Biochemist: An arginine juts from a strand of our target, a DUF7693 domain-containing protein from Pseudomonas, and a tryptophan of the 79-residue minibinder lies against it.

The target sequence is: MTATAATVSAREAYQVLKDMALETRVISACAAADDTVSVETDGWRMVLLTQGTVLVGCQHCRSPDGRHGSLDSWQRYGTNPVALMSTWEHAQVERLLSVSQRQLHDTPV

The starting binder is: SDYILEFRRIVHDDPDLKAAFRALMLKYEDLANTGSLSEWAAAVGEPARRILREHGREGFTESQVWIGFWEFWADQRAQ

Structure prediction before any mutation:
Amino acid sequence: MTATAATVSAREAYQVLKDMALETRVISACAAADDTVSVETDGWRMVLLTQGTVLVGCQHCRSPDGRHGSLDSWQRYGTNPVALMSTWEHAQVERLLSVSQRQLHDTPV
Amino acid sequence: SDYILEFRRIVHDDPDLKAAFRALMLKYEDLANTGSLSEWAAAVGEPARRILREHGREGFTESQVWIGFWEFWADQRAQ
Repeated sequence: MTATAATVSAREAYQVLKDMALETRVISACAAADDTVSVETDGWRMVLLTQGTVLVGCQHCRSPDGRHGSLDSWQRYGTNPVALMSTWEHAQVERLLSVSQRQLHDTPV
Repeated sequence: SDYILEFRRIVHDDPDLKAAFRALMLKYEDLANTGSLSEWAAAVGEPARRILREHGREGFTESQVWIGFWEFWADQRAQ
């Protein structure tokens, strides 16, 4: 199996972000680094691009079954998953990332 | 991201680097099970960068190194 044949689409990545906004998927691990926030939710791993507290993109994600999606791949075939989010979804995820960075002590690896 | 795919490629193409990363993974397994992602990332970053440097791989930022290693860890534990 090749990474090209089994990739995560922008719509799949958006669905994970939407589920986080709706809190039907819970962030179980969170770490900030430079202009990114790395999260784990329901076995998904996402590297989210931020400017301060503002969510501006999704750089990379990995599905629980090991498929990958990345900003470069998505720009070839469409758009950044974050661009698919509504204003409410943006605000909600940004709030949850902020809370998670302050409160999570889970074992994420 | 392009750097995560590149990171995965260079590790898979270099068996000695892969073995060094597996050894690092085992060394920090307890912290991975008991600490936060932030604590783990802070602990593995410098050792992982040193391993990369020893194998001629430079040009990754500090965050790219531990995120790449985080993905390596997931690949090793997958299925």

Structural biologist: Every structure and binding outcome here is a computed prediction, with no measurement behind it.

Biochemist: Binder Arg8, in helix 1, rests against target His68. Does Arg8Gln give better affinity than the starting design?

Structural biologist: No, predicted affinity is poorer. The mutant cannot be placed reliably on the target, so contacts offer no explanation.

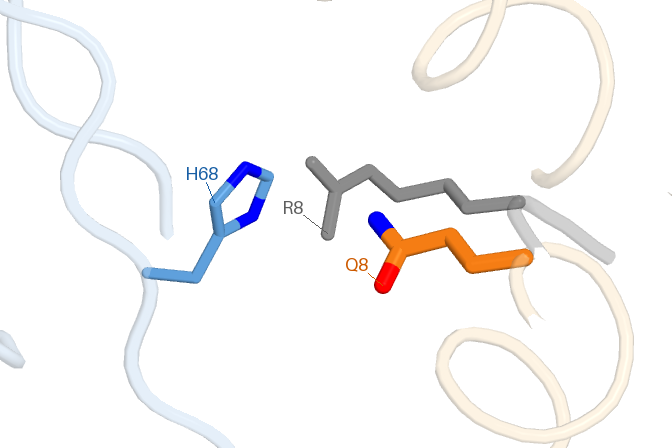
Arg8Gln, with the old side chain gray, the new one orange and target His68 blue. These views use one predicted model apiece and draw its polar contacts as dashes; only those that persist from model to model count as bonds in the text.

Biochemist: Binder Leu37, in helix 3, touches target Ala31. Does Leu37Tyr bind better or worse?

Structural biologist: Worse, by prediction. Its position is uncertain, so it is only a guess that tyrosine is too bulky there.

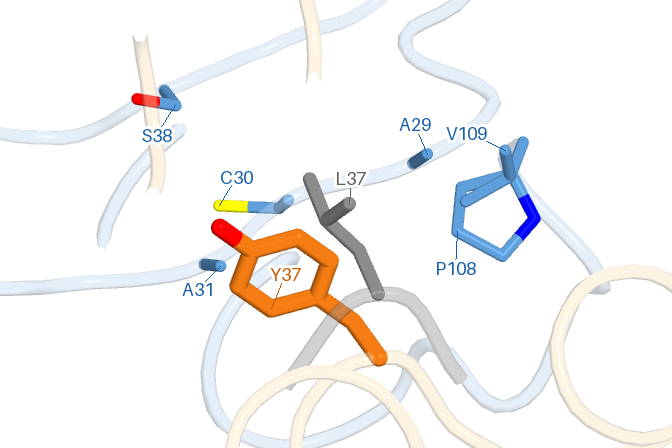
Leu37Tyr laid onto the earlier pose, with target Ala29, Cys30 and Ala31.

Biochemist: Binder Ser36, in a loop, meets target His105. Is Ser36Val bad news?

Structural biologist: Yes, modelled binding suffers. Again no dependable arrangement emerges, leaving the cause open.

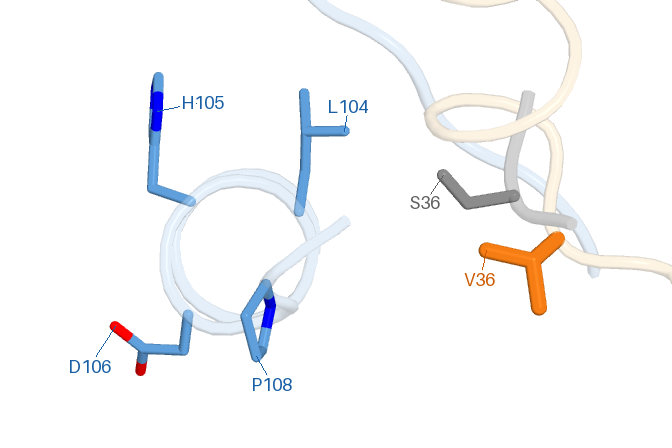
Ser36Val beside target Leu104, His105 and Asp106.

Biochemist: Binder Trp73, in helix 4, leans on target Val109. What is the expected effect of Trp73Glu?

Structural biologist: It is expected to enhance binding greatly, and is carried forward. Glu73 forms a salt bridge with target Arg45, and binder Glu71 gains a hydrogen bond to target His68, although binder Ala32, Trp40 and Arg77 lose their hold on target Val109. Probably the acid gives Arg45 a welcome partner, since binder Arg77 puts another positive charge nearby.

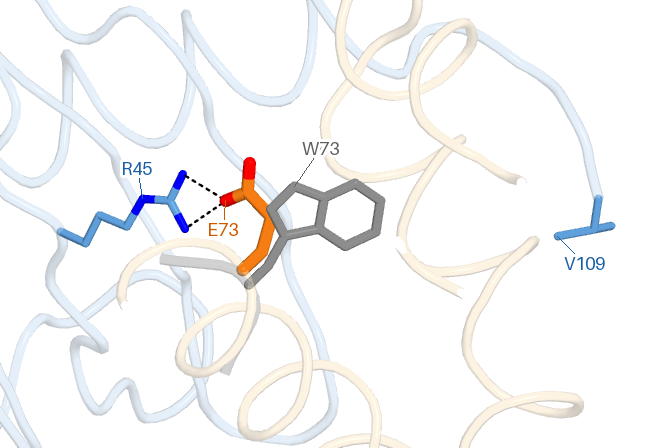
Trp73Glu with target Arg45 and Val109.

Biochemist: Binder Tyr3, in helix 1, touches and hydrogen-bonds to target Gln59. Does Tyr3His improve affinity over the best design so far?

Structural biologist: No, computed affinity falls. His3 has no lasting target contact, and two like-charge pairings disappear elsewhere. Whether losing Gln59 causes the drop is unclear.

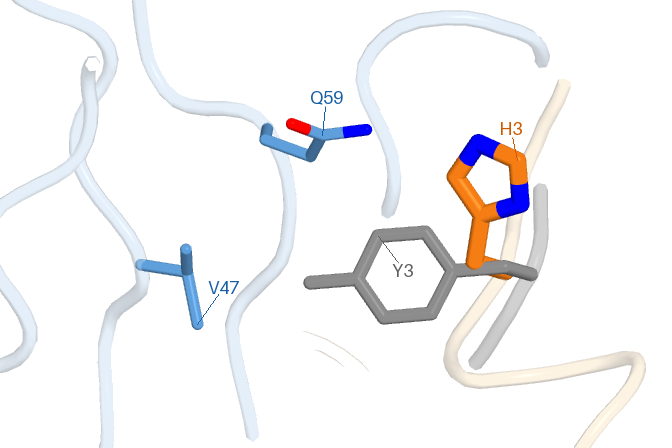
Tyr3His near target Val47 and Gln59.

Biochemist: Binder Ala42, in helix 3, makes no consistent target contact. Is binding better or worse with Ala42Lys?

Structural biologist: Predicted to be better, so it joins Trp73Glu. Lys42 hydrogen-bonds to target Thr107 and the Pro108 backbone, and lies against Val109. Binder Ser38 and Ala41 also engage this tail. The long side chain seems to reach and secure a segment that alanine cannot.

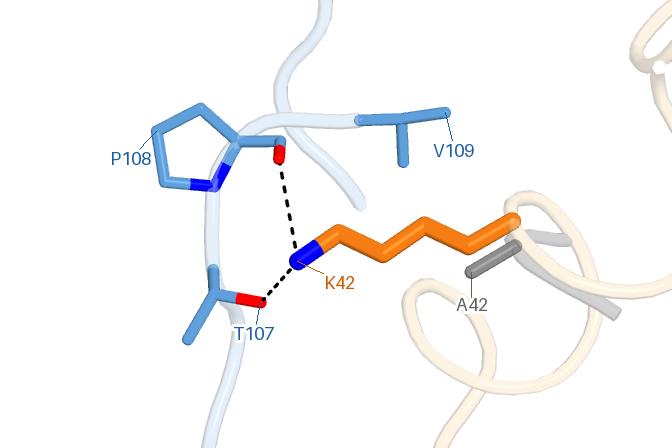
Ala42Lys with target Thr107, Pro108 and Val109.

Biochemist: Binder Asp2, in the loop before helix 1, sits near another negative charge, target Asp72. Does Asp2Asn spell trouble?

Structural biologist: Yes, predicted binding suffers badly. Asn2 only grazes Asp72. Removing a repulsion ought to help, so the contacts don't explain this.

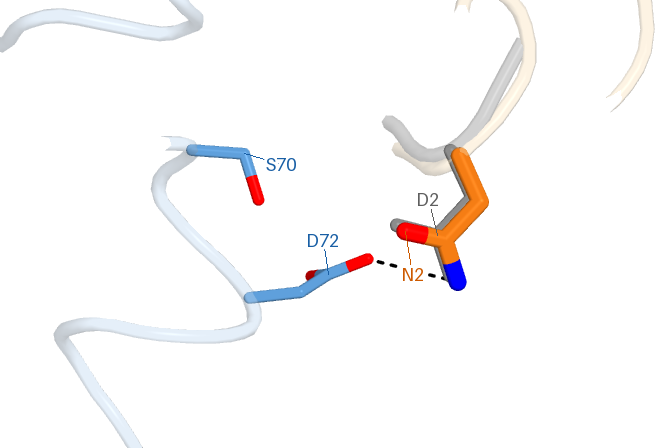
Asp2Asn near target Ser70 and Asp72.

Biochemist: Binder Ser38, in helix 3, touches target Asp106 and hydrogen-bonds to the Thr107 backbone. What should I expect from Ser38Tyr?

Structural biologist: Expect diminished binding. Tyr38 lies against target Ala31 and His105 instead. Binder Ala41 and Lys42 let go of target Val109, and Lys42 loses its bond to Thr107, suggesting that the ring displaces the tail.

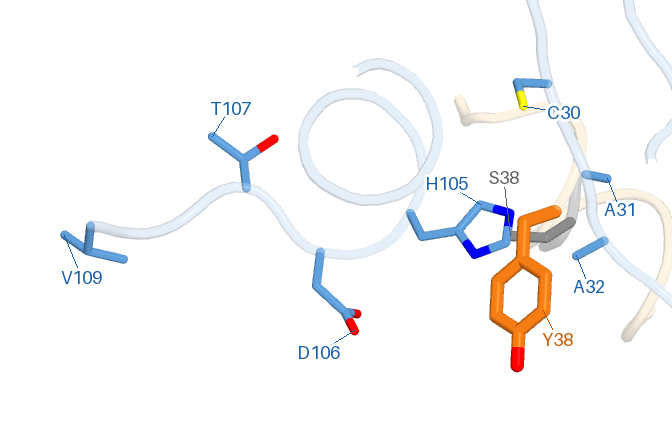
Ser38Tyr with target Ala31, His105, Asp106 and Thr107.

Biochemist: Back to binder Asp2, beside target Asp72. Does Asp2Ala raise affinity?

Structural biologist: No, modelled affinity is far poorer. Ala2 has no stable target partner, and binder Glu71 stops nestling against target Arg62 and His68. How that distant change arises is unclear.

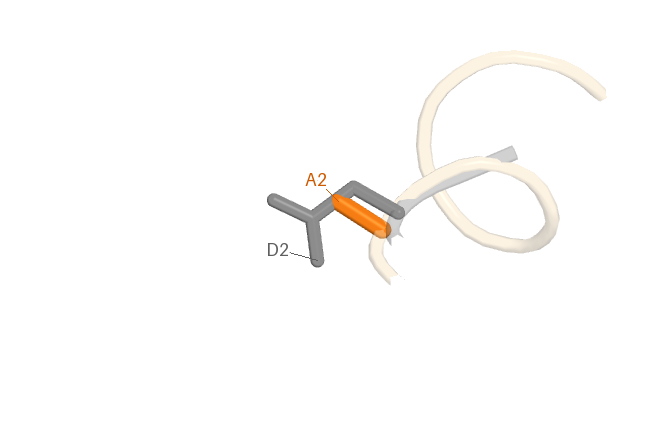
Asp2Ala with the old binder laid onto the new pose and no target residue close enough to draw.

Biochemist: Ser38Glu replaces the binder serine that holds target Asp106 and Thr107. Better or worse?

Structural biologist: Much worse in the prediction. Glu38 touches and hydrogen-bonds to target His105, while binder Ala41 and Lys42 again lose tail contacts. Extra length may be the problem, perhaps compounded by a negative charge near Asp106.

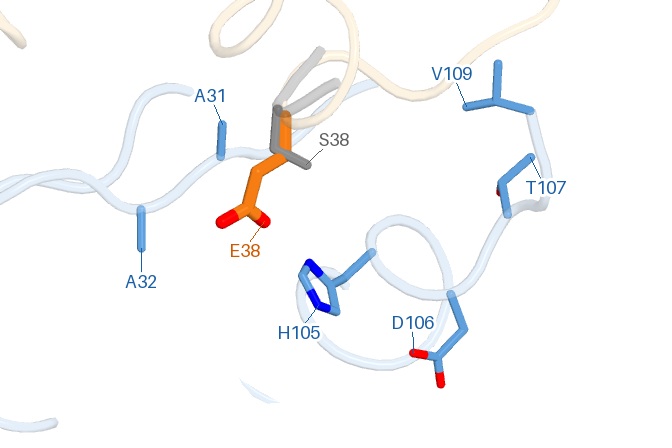
Ser38Glu with target His105, Asp106, Thr107 and Val109.

Biochemist: Is Ser38Arg, replacing the same serine beside target Asp106 and Thr107, bad news?

Structural biologist: Yes, computed binding weakens. Arg38 still touches Asp106, but the bond to the Thr107 backbone goes, as do the contacts of binder Ala41 with Val109 and binder Lys42 with Thr107. Aromatic, acidic and basic replacements all lose that backbone bond, so serine's small size and hydroxyl probably matter.

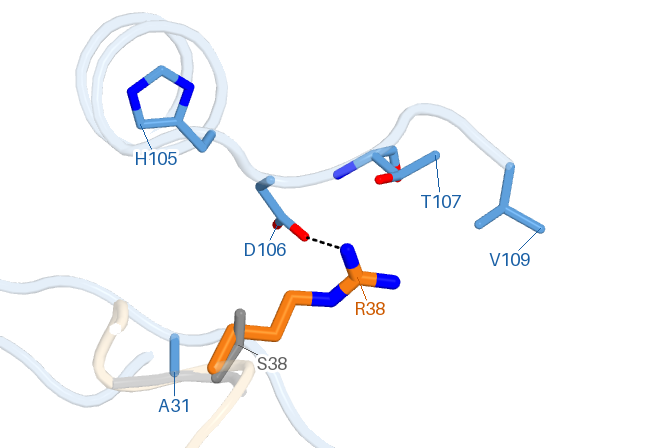
Ser38Arg with target Asp106, Thr107 and Val109.

Biochemist: Binder Trp66, in helix 4, covers target Ala31, Ala33 and Val109. Briefly, what should Trp66Tyr do?

Structural biologist: It is expected to diminish binding sharply. Tyr66 keeps Ala33 and hydrogen-bonds to the target's Ser38, but loses Ala31 and Val109. Binder Ser38 and Ala41 also release the tail. Tryptophan's broader ring apparently bridges the strand and the tail.

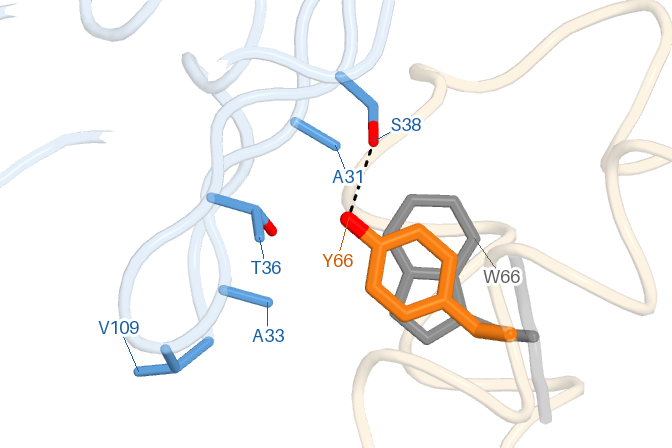
Trp66Tyr with target Ala31, Ala33, Ser38 and Val109.

Biochemist: Does Asp2Tyr, replacing the binder acid near target Asp72, give better affinity than the best design so far?

Structural biologist: No, predicted affinity is much poorer. Tyr2 merely brushes Asp72. All three replacements remove a negative charge that might stabilize the start of helix 1, though the contacts cannot establish that.

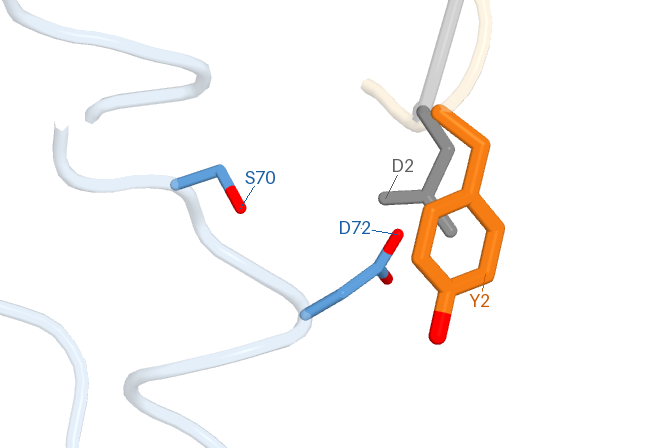
Asp2Tyr near target Ser70 and Asp72.

Biochemist: Binder Glu71, in helix 4, lies against target Arg62 and His68, with a salt bridge to the first and a hydrogen bond to the second. Does Glu71Phe leave binding better or worse?

Structural biologist: Better, as modelled, and the substitution is kept. Phe71 contacts target Arg45, Val47, His60, Arg62 and His68. Binder Arg8 gains a hydrogen bond to His68 and binder Trp70 reaches target Val39, while binder Ile67 leaves Val47. The ring likely fits among the valine, histidine rings and arginine stems well enough to outweigh the lost polar bonds.

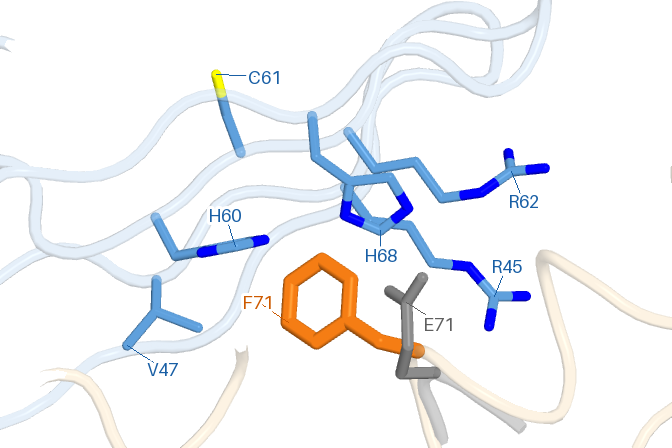
Glu71Phe among target Arg45, Val47, His60, Arg62 and His68.

Biochemist: Binder Ala74, in helix 4, touches target Arg45 and Arg62, and its backbone hydrogen-bonds to Arg62. Does Ala74Glu hurt?

Structural biologist: Yes, predicted binding drops. Glu74 forms salt bridges with both arginines, but the backbone bond is gone. Perhaps the new pairs don't repay that loss and the cost of stripping water from the acid.

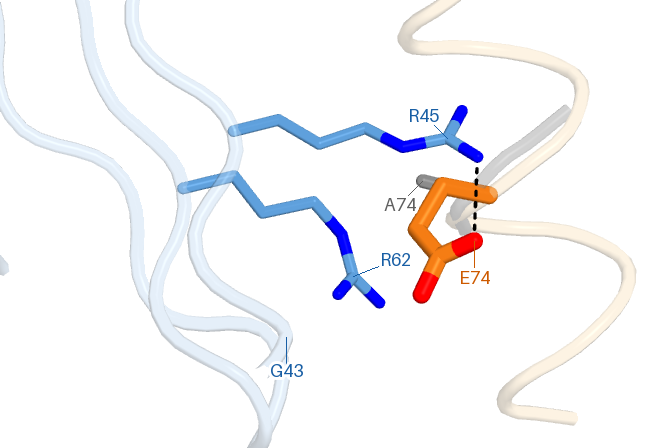
Ala74Glu with target Gly43, Arg45 and Arg62.

Biochemist: Binder Tyr3 still rests on target Gln59. What effect is expected from Tyr3Thr?

Structural biologist: Essentially no change in predicted binding, so tyrosine stays. Thr3 scarcely reaches Gln59, while binder Asp2 picks up target Ser70 and binder Phe71 picks up target Cys61. Close contact with Gln59 thus looks dispensable here.

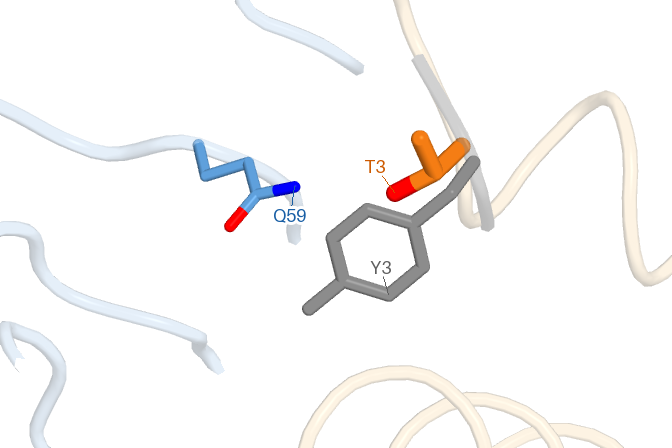
Tyr3Thr beside target Gln59.

Biochemist: Which design comes out best overall?

Structural biologist: Trp73Glu + Ala42Lys + Glu71Phe, predicted to bind far better than the start, with a confidently modelled interface.

Its sequence is: SDYILEFRRIVHDDPDLKAAFRALMLKYEDLANTGSLSEWAKAVGEPARRILREHGREGFTESQVWIGFWFFEADQRAQ

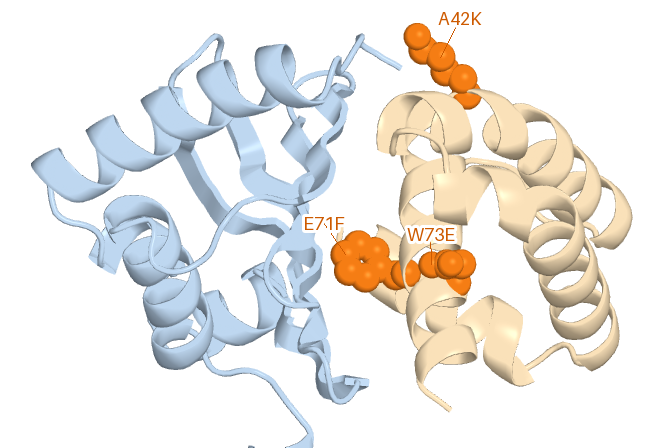
The whole final complex, with the target pale blue, the binder pale orange and side chains that differ from the start as orange spheres.

Biochemist: So what does this target want from a binder?

Structural biologist: The predictions favor aromatic rings on binder helix 4, laid across the target's strands: Trp66 over Ala31 and Ala33, Trp70 against Val39 and Arg45, and Phe71 among the arginines and histidines. Acids sit alongside, with binder Glu73 pairing with target Arg45 and binder Asp75 with target Arg62.

They also favor holding the target's tail from helix 3, using small Ser38 and Ala41 and a long hydrogen-bond donor, Lys42. Binder Asp2, Arg8, Ser36 and Leu37 are best retained, though the reasons are uncertain, and position 3 accepts tyrosine or threonine but fares worse with histidine. On the binder, the predictions argue against larger side chains at 38, a smaller ring at 66, a neutral residue at 2, and glutamate in place of alanine at 74, however attractive its salt bridges look.